Heavy- and light-chain mutations in an antibody Fv against a Lactobacillaceae acetyltransferase

The target is an acetyltransferase from Lactobacillaceae, and the binder is an antibody Fv, a heavy and a light variable domain. Structures and binding outcomes here are all computed predictions; none has been measured. Each round places one or two mutations on the template, the best-ranked design so far, and compares the result with it.

Target sequence: MKIISTRSLNSTIYQDSLKIRQKVFVQEQHVPNDLEIDEHENDCCYYVLYNEKLPLATARTYVTSDGGWHIQRVAVLQPYRQQGYARQVLKYIEQQALKQQIPYLVLGAQDQAQGFYLKLGFKVNGPQYLDAGIKHHEMIKSLPK

Starting design, heavy chain then light chain: VH: DVQLKQSGPGLVQPSQSLSITCTVSGFSLTNYEVHWVRQSPGKGLEWLGVINPGGSTNYNAAFISRLTISKDNSKSQVFFKMNSLQANDTGIYYCGRESISVGMDYWGQGTSVTVSS VL: DIQMTQTTSSLSASLGDRVTISCRASQDIFNFLNWYQQKPDGTVKLLIYYASRLYSGVPSRFSGSGSGTDYSLTISNLEQEDIATYFCQQDLYLPYTFGGGTKLEIK

This is the structural model for those sequences.
């Protein structure tokens, strides 16, 4: 298992990330095509977990206005879910954030996934909201130092 | 040995239904999507829909009212059914496998369908 | 829906020639562009995926390039077996859409 990241939209890593996003959010969850690819594409770091050459899971990070990282687009291809791959991607992001002295991680969690993020040390931060018709809460994890 | 083999009628009368079975070998339907594409003289290649590994489907909006794609994972079979055929539905219908980050890398042999009265 | 345009519908060339087939998307498709070869018998094969990646087993005389909305397939050193129709396809946005095809003949 290997996690590779990129900031380049010309990278094969971005290509694999975007295809995972298309499969999960557009094909499976029916998010409109024009909402999945957004104004932040050039502003993110993209992470993909590979089994050898097979891309299985992805996330992206965006730097917040006060220097934290916002984690977005967490997705695992349907056949490979419930095998710890999303957890591996998020732990890798946390390790990179610690190395760069990032003060916190923040994300919008679907309410049905809240327990997963609680086990990773995130806390609910704010009221419920809707995103693409799905109930969410913002969740935050403060990082040491 | 990845293969997709198609069966089904070649001649269909107007207003009748088209049924094609795509039997796959060399891979599992629980791991790969199967897409359907047709080729017609008037419109060239058209994507019709997909059945995902978990069994969910997406259809081209132009066909959604009369198209059903289903599968039986244990039999390695994907079923395509399109209702209310008209003359402009004449063409060659293909099933194909898509691998993640690689397009449709294996196609069935095609089913030639003629709709005539 | 994303319109895919191949302005050249047919092309005639000699053995050993280098040819380029163009494809244009109606909007940015982020290099999600595949090239397919359809032989006269109807057999369809994937040649190039993600704009420029050569599919396993495809001869190296095939190459793809481009980005954004403009893409091309190049066939160097044409061989007799290259008689076929070539289609581009985007596979980022649903529905997937295809170009109209470019029929290649060897004179």
């Amino acid at each position: 298992m290997k996690i590779i990241s990129t900031r380049s939209l010309n990278s094969t890593i971005y290509q694999d990330s975007l295809k995972i996003r298309q499969k999960v959010f557009v094909q499976e969850q029916h998010v409109p095509n024009d909402l999945e690819i957004d104004e932040h594409e050039n502003d993110c770091c993209y992470y993909v977990l590979y089994n050898e050459k097979l891309p299985l899971a992805t996330a992206r990070t965006y730097v917040t206005s006060d220097g934290g990282w916002h984690i977005q687009r967490v997705a695992v291809l349907q056949p490979y879910r419930q095998q710890g791959y999303a957890r591996q991607v998020l732990k890798y992001i946390e390790q990179q954030a610690l190395k760069q002295q990032i003060p916190y991680l923040v994300l919008g969690a679907q309410d049905q996934a809240q327990g997963f993020y609680l086990k990773l040390g995130f806390k609910v931060n704010g009221p419920q909201y809707l995103d693409a018709g799905i109930k969410h809460h913002e969740m935050i994890k403060s990082l040491p130092k | 040995d990845v293969q997709l083999k198609q069966s089904g009628p070649g001649l269909v009368q107007p207003s009748q239904s088209l049924s094609i079975t795509c039997t796959v070998s060399g891979f599992s339907l629980t791991n790969y999507e199967v897409h359907w594409v047709r080729q017609s003289p008037g419109k060239g290649l058209e994507w019709l829909g997909v059945i995902n590994p978990g069994g969910s489907t997406n259809y081209n909006a132009a066909f959604i009212s009369r198209l059903t794609i289903s599968k039986d994972n244990s039999k390695s079979q994907v079923f395509f059914k399109m209702n209310s055929l008209q003359a402009n539905d004449t063409g060659i219908y293909y099933c194909g496998r898509e691998s993640i980050s690689v397009g449709m890398d294996y196609w069935g042999q095609g089913t030639s369908v003629t709709v005539s009265s | 829906d994303i319109q895919m345009t191949q302005t050249t519908s047919s092309l005639s060339a000699s053995l050993g020639d280098r040819v380029t087939i163009s494809c244009r998307a109606s909007q940015d498709i982020f290099n999600f562009l595949n090239w397919y070869q359809q032989k006269p018998d109807g057999t369809v094969k994937l040649l190039i995926y993600y704009a420029s990646r050569l599919y396993s087993g495809v001869p190296s005389r095939f190459s793809g390039s481009g980005s954004g909305t403009d893409y091309s397939l190049t066939i160097s050193n044409l061989e007799q077996e290259d008689i076929a129709t070539y289609f581009c396809q985007q596979d980022l946005y649903l529905p997937y859409t295809f170009g109209g095809g470019t029929k290649l003949e060897i004179k």

Residues are numbered sequentially along each chain, not by an antibody scheme. In the modelled complex, the starting design sits on target helices spanning T12 to N33 and on nearby loops and strands. Heavy E33 and E98 form salt bridges with target K23, and E98 also pairs with K19. Heavy I100 rests against K19, K23, P55 and L77, while heavy N58 reaches Q27 and H30. On the light chain, F30, F32 and L92 cover L18, with F30 and L92 also meeting I37. Light Y93 and L94 extend toward N33, V26 and Q27, D91 pairs with K19, and Y50 sits on Q15.

The first round introduces light L94M in CDR-L3. The leucine lies against target V26 and Q27, and its backbone hydrogen-bonds to N33. In terms of binding the target, L94M presumably makes the binder inferior to the template, which stays unchanged. M94 keeps only the Q27 contact, and heavy E33 and N52 lose their hydrogen bonds to Q27. Methionine is also nonpolar, so the likely issue is the shape of the side chain rather than its polarity.

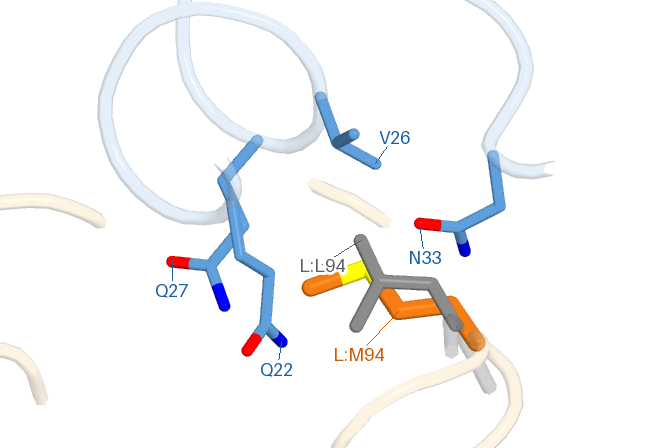
Close-up of light L94M, with the old side chain gray, the new one orange, and target Q22, V26, Q27 and N33 blue. Only one of the repeated predictions is pictured each time, with dashes for its possible hydrogen bonds; the text counts only contacts that most of the models share.

The next round makes light Y93L, beside the previous position in CDR-L3. The tyrosine rests on target N33 and I37. Relative to the template, Y93L is predicted to make the interaction with the target much weaker, and it is not carried forward. The model gives no reliable placement for the variant, so there are no new contacts to read. Leucine is nonpolar but smaller and not aromatic, which suggests that the ring matters here.

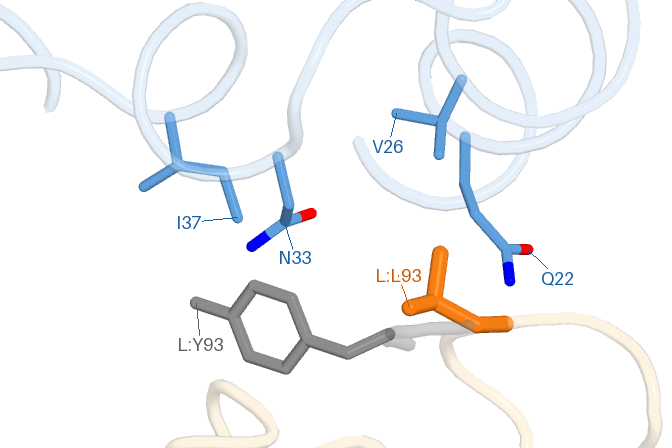
Close-up of light Y93L with target Q22, V26, N33 and I37.

Light Y93R and L94M come together in the following round. In the template, Y93 covers target N33 and I37, while L94 touches V26 and Q27 and hydrogen-bonds to N33 through its backbone. Against the template, the pair likely loses on binding by a wide margin, and the template stands. Again the modelled complex is too uncertain to interpret. Arginine brings charge and removes the aromatic ring, but the pair cannot show how much each mutation contributes.

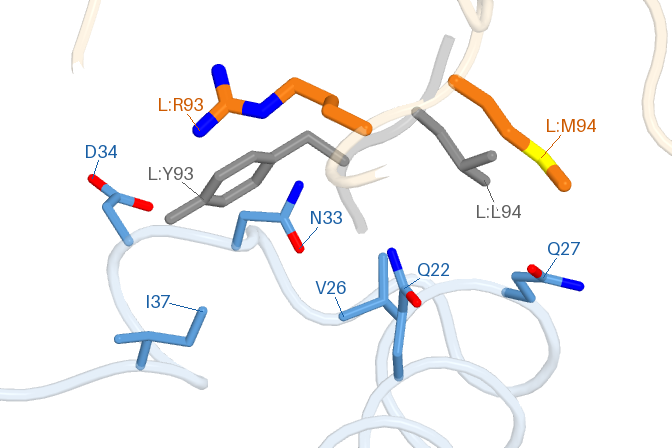
Close-up of light Y93R and L94M with target Q22, V26, Q27, N33, D34 and I37.

Light F30L changes a CDR-L1 residue whose ring lies on target L18 and I37. With F30L, the binder is predicted to perform like the template, which is retained. L30 has only light contact with Y14, L18 and I37, while light R53 gains a hydrogen bond to Q15. Leucine is smaller but still nonpolar, which may be enough at this spot.

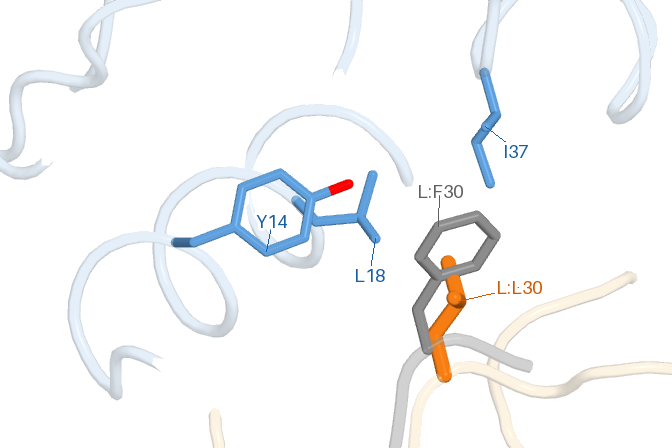
Close-up of light F30L with target Y14, L18 and I37.

At the same position, light F30N replaces the phenylalanine that covers target L18 and I37. In terms of binding the target, F30N presumably makes the binder far inferior to the template, so F30 stays. No dependable arrangement emerges for this variant. Asparagine is close to leucine in size but polar, so a poor match to the nonpolar L18 and I37 is the likely reason.

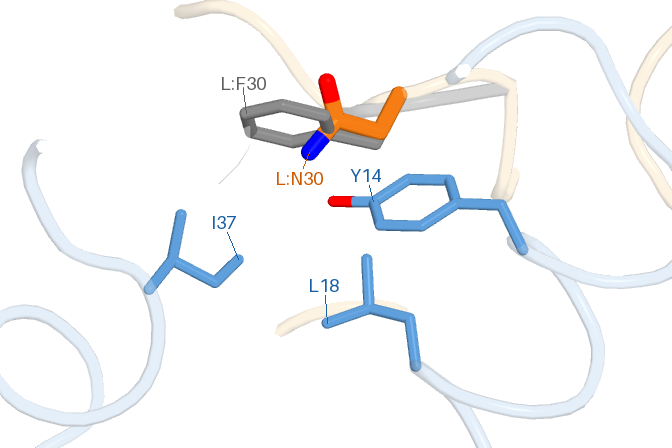
Close-up of light F30N, laid onto the earlier design's pose, with target Y14, L18 and I37.

The next round pairs heavy S101Y in CDR-H3 with light Y93S in CDR-L3. Heavy S101 hydrogen-bonds to target D16, and light Y93 rests on N33 and I37. Relative to the template, the pair is predicted to make the interaction with the target weaker, and neither mutation is kept. Heavy Y101 turns to L54 and P55, and light S93 hydrogen-bonds to N33. Three heavy-chain hydrogen bonds to Q27, from E33, N52 and N58, disappear. Those losses may outweigh the gains, though the two mutations cannot be judged separately.

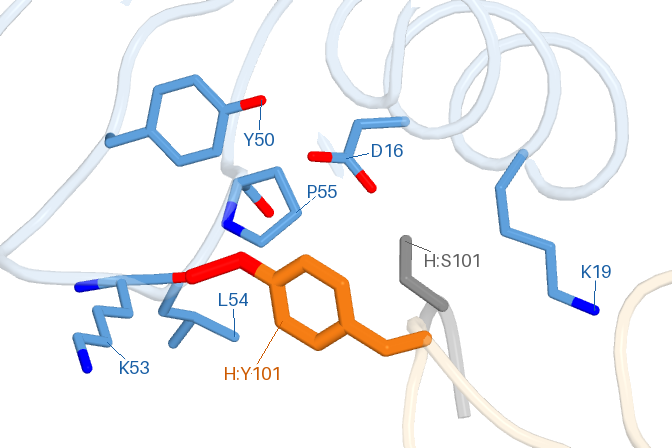
Close-up of heavy S101Y with target D16, K19, Y50, K53, L54 and P55.

Heavy N58I falls in CDR-H2. The asparagine side chain lies on target Q27, hydrogen-bonds to that residue's backbone, and also hydrogen-bonds to H30. Against the template, N58I likely loses on binding, and heavily, so N58 remains. The prediction offers no trustworthy pose. Isoleucine's side chain cannot form hydrogen bonds, which plausibly leaves these polar partners unsatisfied.

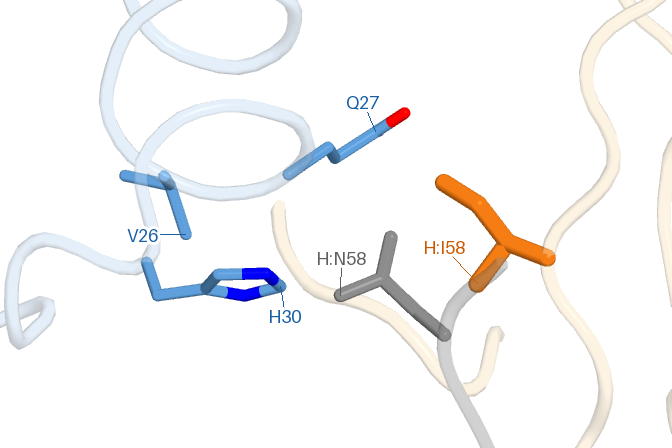
Close-up of heavy N58I with target V26, Q27 and H30.

Heavy N58R and light N31K are introduced together. Heavy N58 has the Q27 and H30 contacts just described, while light N31 in CDR-L1 only grazes target Q15. With both in place, the binder is predicted to outperform the template, and both mutations are carried forward. R58 hydrogen-bonds to the backbone of V26 and lies along Q27 and H30, while K31 comes near N10 and Q15. The hydrogen bonds from heavy E33 and N52 to Q27 are lost. Arginine's long polar side chain probably suits this surface, but the share due to each mutation is unknown.

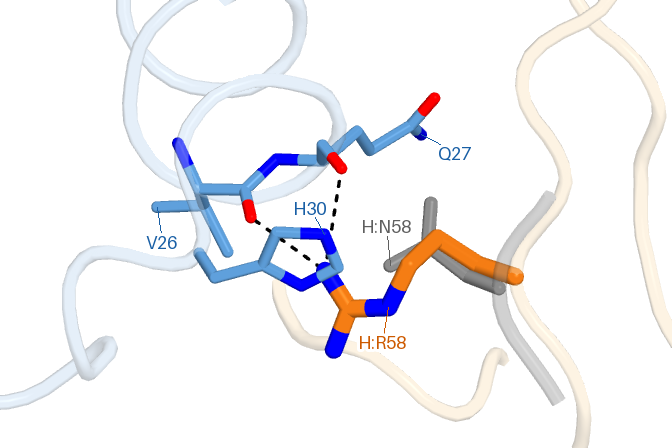
Close-up of heavy N58R with target V26, Q27 and H30.

Light Y50G, in CDR-L2, removes a tyrosine that now rests on target Q15. In terms of binding the target, Y50G presumably makes the binder superior to the template, and the glycine is carried forward. G50 has only slight contact with Q15, but light K31 gains a hydrogen bond to N10 and light L92 reaches Q22. The tyrosine's bulk may be unnecessary here, though the contacts do not fully explain the gain.

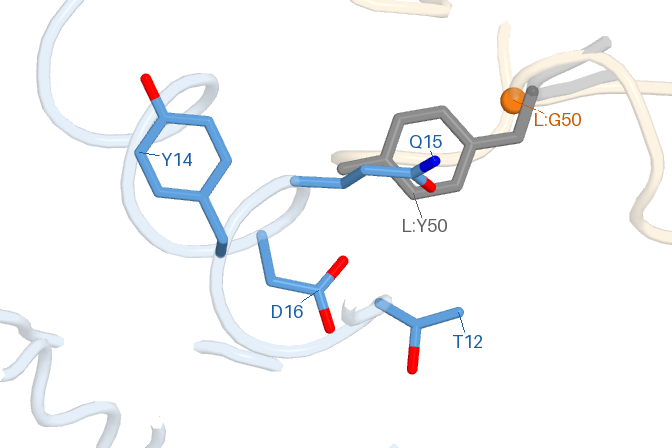
Close-up of light Y50G with target T12, Y14, Q15 and D16.

Heavy I100S in CDR-H3 is joined by light Y93K. In the current template, heavy I100 is surrounded by target K19, K23, P55 and L77, and light Y93 rests on N33. Relative to the template, the pair is predicted to make the interaction with the target much weaker, and both are dropped. S100 keeps contact with L77 and hydrogen-bonds to the backbone of P55, but no longer covers the two lysines; K93 still meets N33. Serine's small polar side chain offers less nonpolar contact, a possible contributor, although the effects remain entangled.

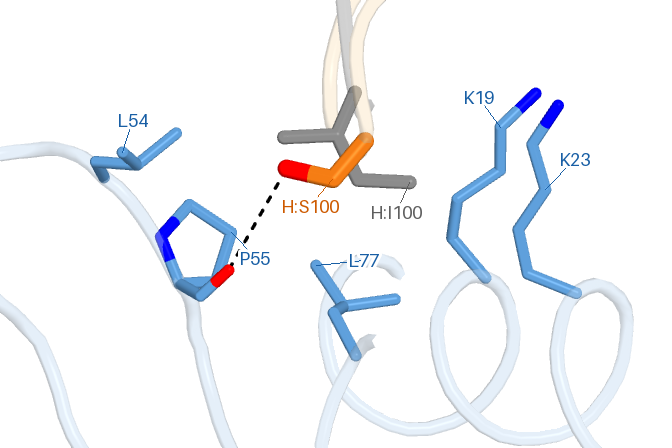
Close-up of heavy I100S with target K19, K23, L54, P55 and L77.

Light F30R returns to the CDR-L1 residue that touches target L18 and I37. Against the template, F30R likely ties on binding, and the template is left as it is. R30 keeps contact with I37 but not L18, and light K31 loses its hydrogen bond to N10. Arginine's long side chain has a sizeable nonpolar stretch, which may stand in for part of the ring.

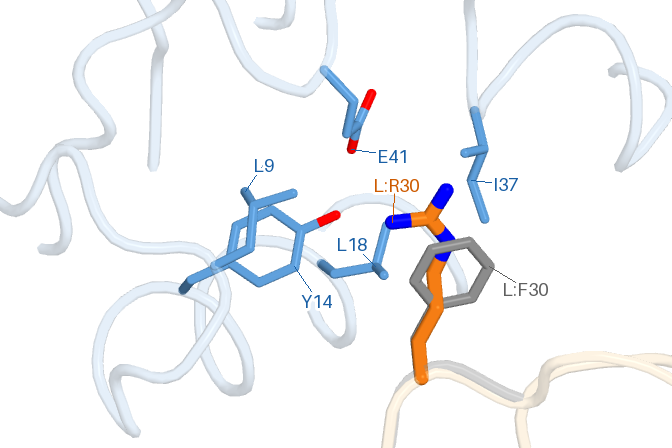
Close-up of light F30R with target L9, Y14, L18, I37 and E41.

Light F32W enlarges another CDR-L1 aromatic, one that covers target Q15, L18 and K19. With F32W, the binder is predicted to underperform the template, so F32 stays. W32 lies on L18, K19 and Q22, and the whole pose shifts. Heavy Y32 and N31 now meet L54, while heavy G54 loses its backbone hydrogen bond to Q78 and heavy R58 its bond to the backbone of Q27. The larger ring system probably does not fit without this movement.

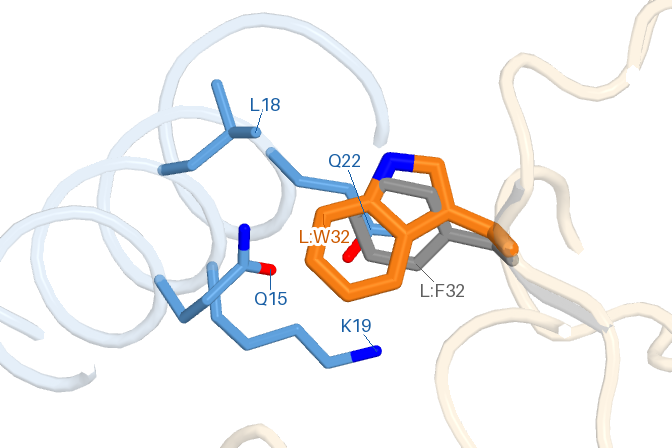
Close-up of light F32W, with the old binder laid onto the new pose, and target Q15, L18, K19 and Q22.

Light L94Q places glutamine where leucine contacts target Q27. In terms of binding the target, L94Q presumably makes the binder far inferior to the template, and it is set aside. Q94 still contacts Q27, but light F30 loses L18, light F32 loses Q15, and light Y96 loses its hydrogen bond to K19. A polar side chain seems poorly suited here, despite the polar partner.

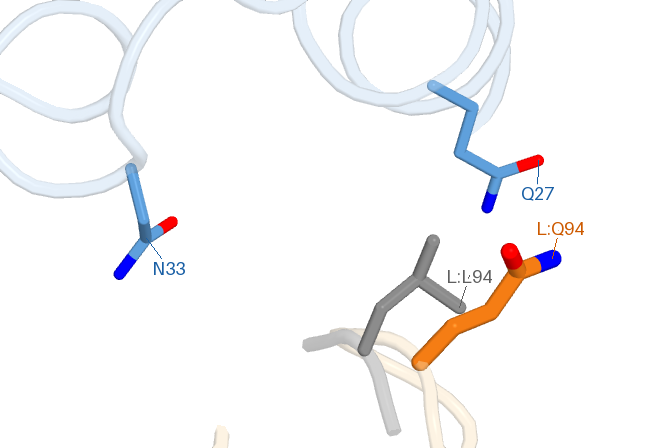
Close-up of light L94Q with target Q27 and N33.

Heavy T30W is in CDR-H1, where the threonine only brushes target P79. Relative to the template, T30W is predicted to make the interaction with the target neither stronger nor weaker, and it is not adopted. W30 has the same marginal contact with P79. The position probably lies too far out for added size to matter.

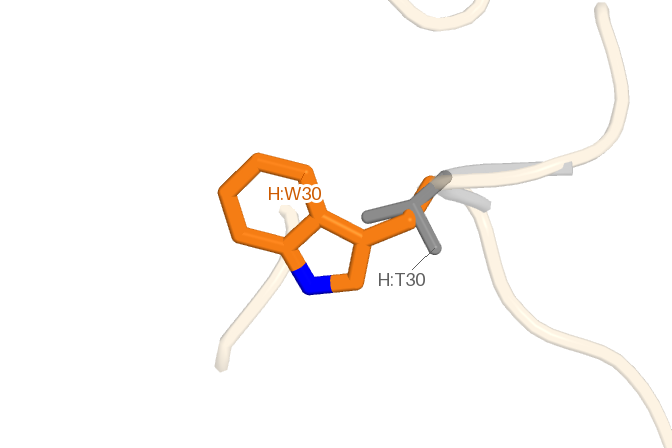
Close-up of heavy T30W, with no target residue close enough to be drawn.

Heavy I100V and S101T alter neighboring CDR-H3 residues. I100 touches target K19, K23, P55 and L77, and S101 hydrogen-bonds to D16. Against the template, the pair likely loses on binding by a large margin, and the original residues stay. V100 drops the K23 contact, and T101 sits on P55 instead of bonding to D16. Valine's smaller size may leave I100's space underfilled, but the round does not separate the two mutations.

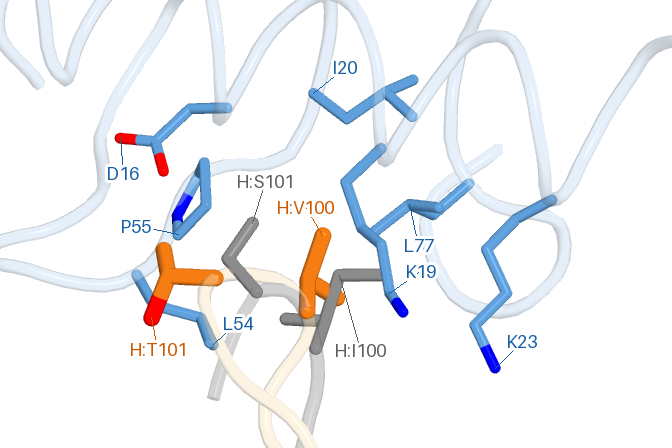
Close-up of heavy I100V and S101T with target D16, K19, I20, K23, L54, P55 and L77.

Light F30Q again replaces the phenylalanine lying on target L18 and I37. With F30Q, the binder is predicted to fall far short of the template, and F30 is retained. Q30 has only faint contact with Y14, Q15, L18 and I37, while the K31 bond to N10 and the L92 contact with Q22 are lost. Glutamine is polar and shorter than arginine, so it probably covers the nonpolar surface poorly.

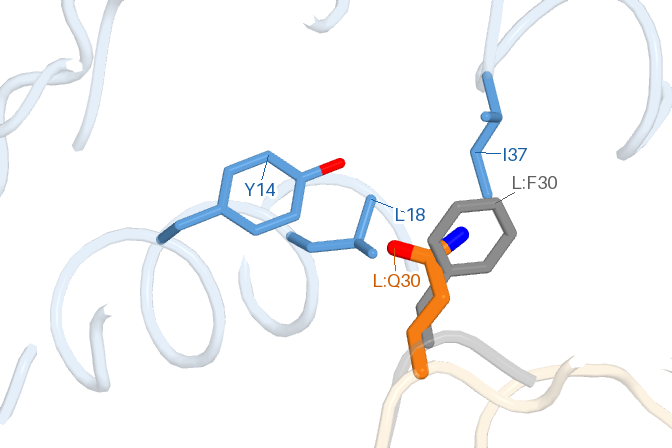
Close-up of light F30Q with target Y14, L18 and I37.

Heavy E33D shortens an acidic side chain in CDR-H1 that lies on target K23 and forms a salt bridge with it. In terms of binding the target, E33D presumably makes the binder superior to the template, and the aspartate is carried forward. D33 keeps the salt bridge but not the broader contact, and light Y96 loses its hydrogen bond to K23. The negative charge is retained, which fits a lysine partner, but the contacts do not show why the shorter acid ranks higher.

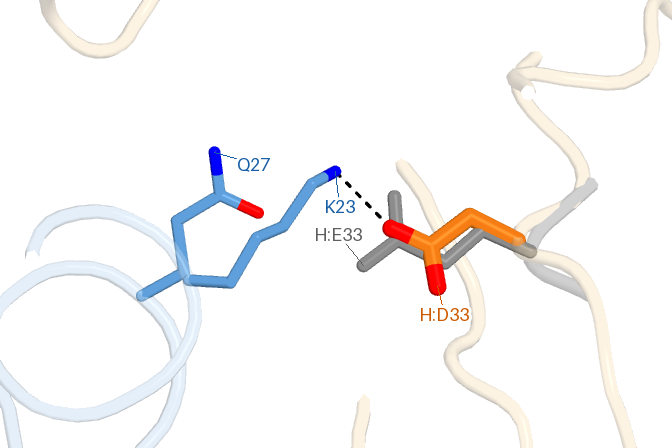
Close-up of heavy E33D with target K23 and Q27.

The overall best design therefore carries heavy E33D and N58R with light N31K and Y50G, and its predicted binding is far better than that of the starting design.

Final design, heavy chain then light chain: VH: DVQLKQSGPGLVQPSQSLSITCTVSGFSLTNYDVHWVRQSPGKGLEWLGVINPGGSTRYNAAFISRLTISKDNSKSQVFFKMNSLQANDTGIYYCGRESISVGMDYWGQGTSVTVSS VL: DIQMTQTTSSLSASLGDRVTISCRASQDIFKFLNWYQQKPDGTVKLLIYGASRLYSGVPSRFSGSGSGTDYSLTISNLEQEDIATYFCQQDLYLPYTFGGGTKLEIK

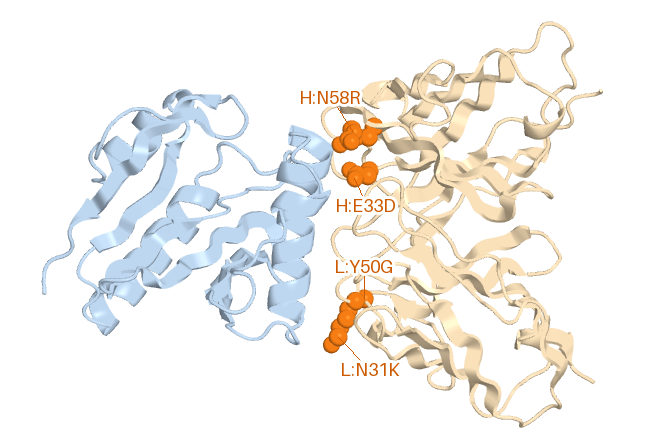
The whole final complex, with the target pale blue, the binder pale orange, and the side chains that differ from the start as orange spheres.

The predictions favor a binder that matches this target's lysine-rich helix with acids and its nonpolar patches with well-fitted nonpolar side chains. Heavy D33 and E98 and light D91 supply negative charge to target K19 and K23; at heavy 33, the shorter acid is preferred to glutamate. At heavy 58, a side chain able to hydrogen-bond near V26, Q27 and H30 is favored. Isoleucine fails there in the model, while arginine appears only in a gain shared with light N31K.

On the light chain, position 30 accepts phenylalanine, leucine or arginine about equally, but the short polar amides asparagine and glutamine are best avoided. Phenylalanine is preferred to tryptophan at 32, and leucine to methionine or glutamine at 94. Tyrosine is the safest choice at 93: leucine alone is strongly disfavored, and serine, lysine and arginine appear only in losing pairs. At light 50, glycine is favored over tyrosine, so more contact is not always better.

In CDR-H3, the predictions favor keeping heavy I100 against K19, K23, P55 and L77, and S101 beside D16. Every change there comes in a losing pair, so the blame at each position stays uncertain. Heavy 30, at the edge, gains nothing from a large aromatic.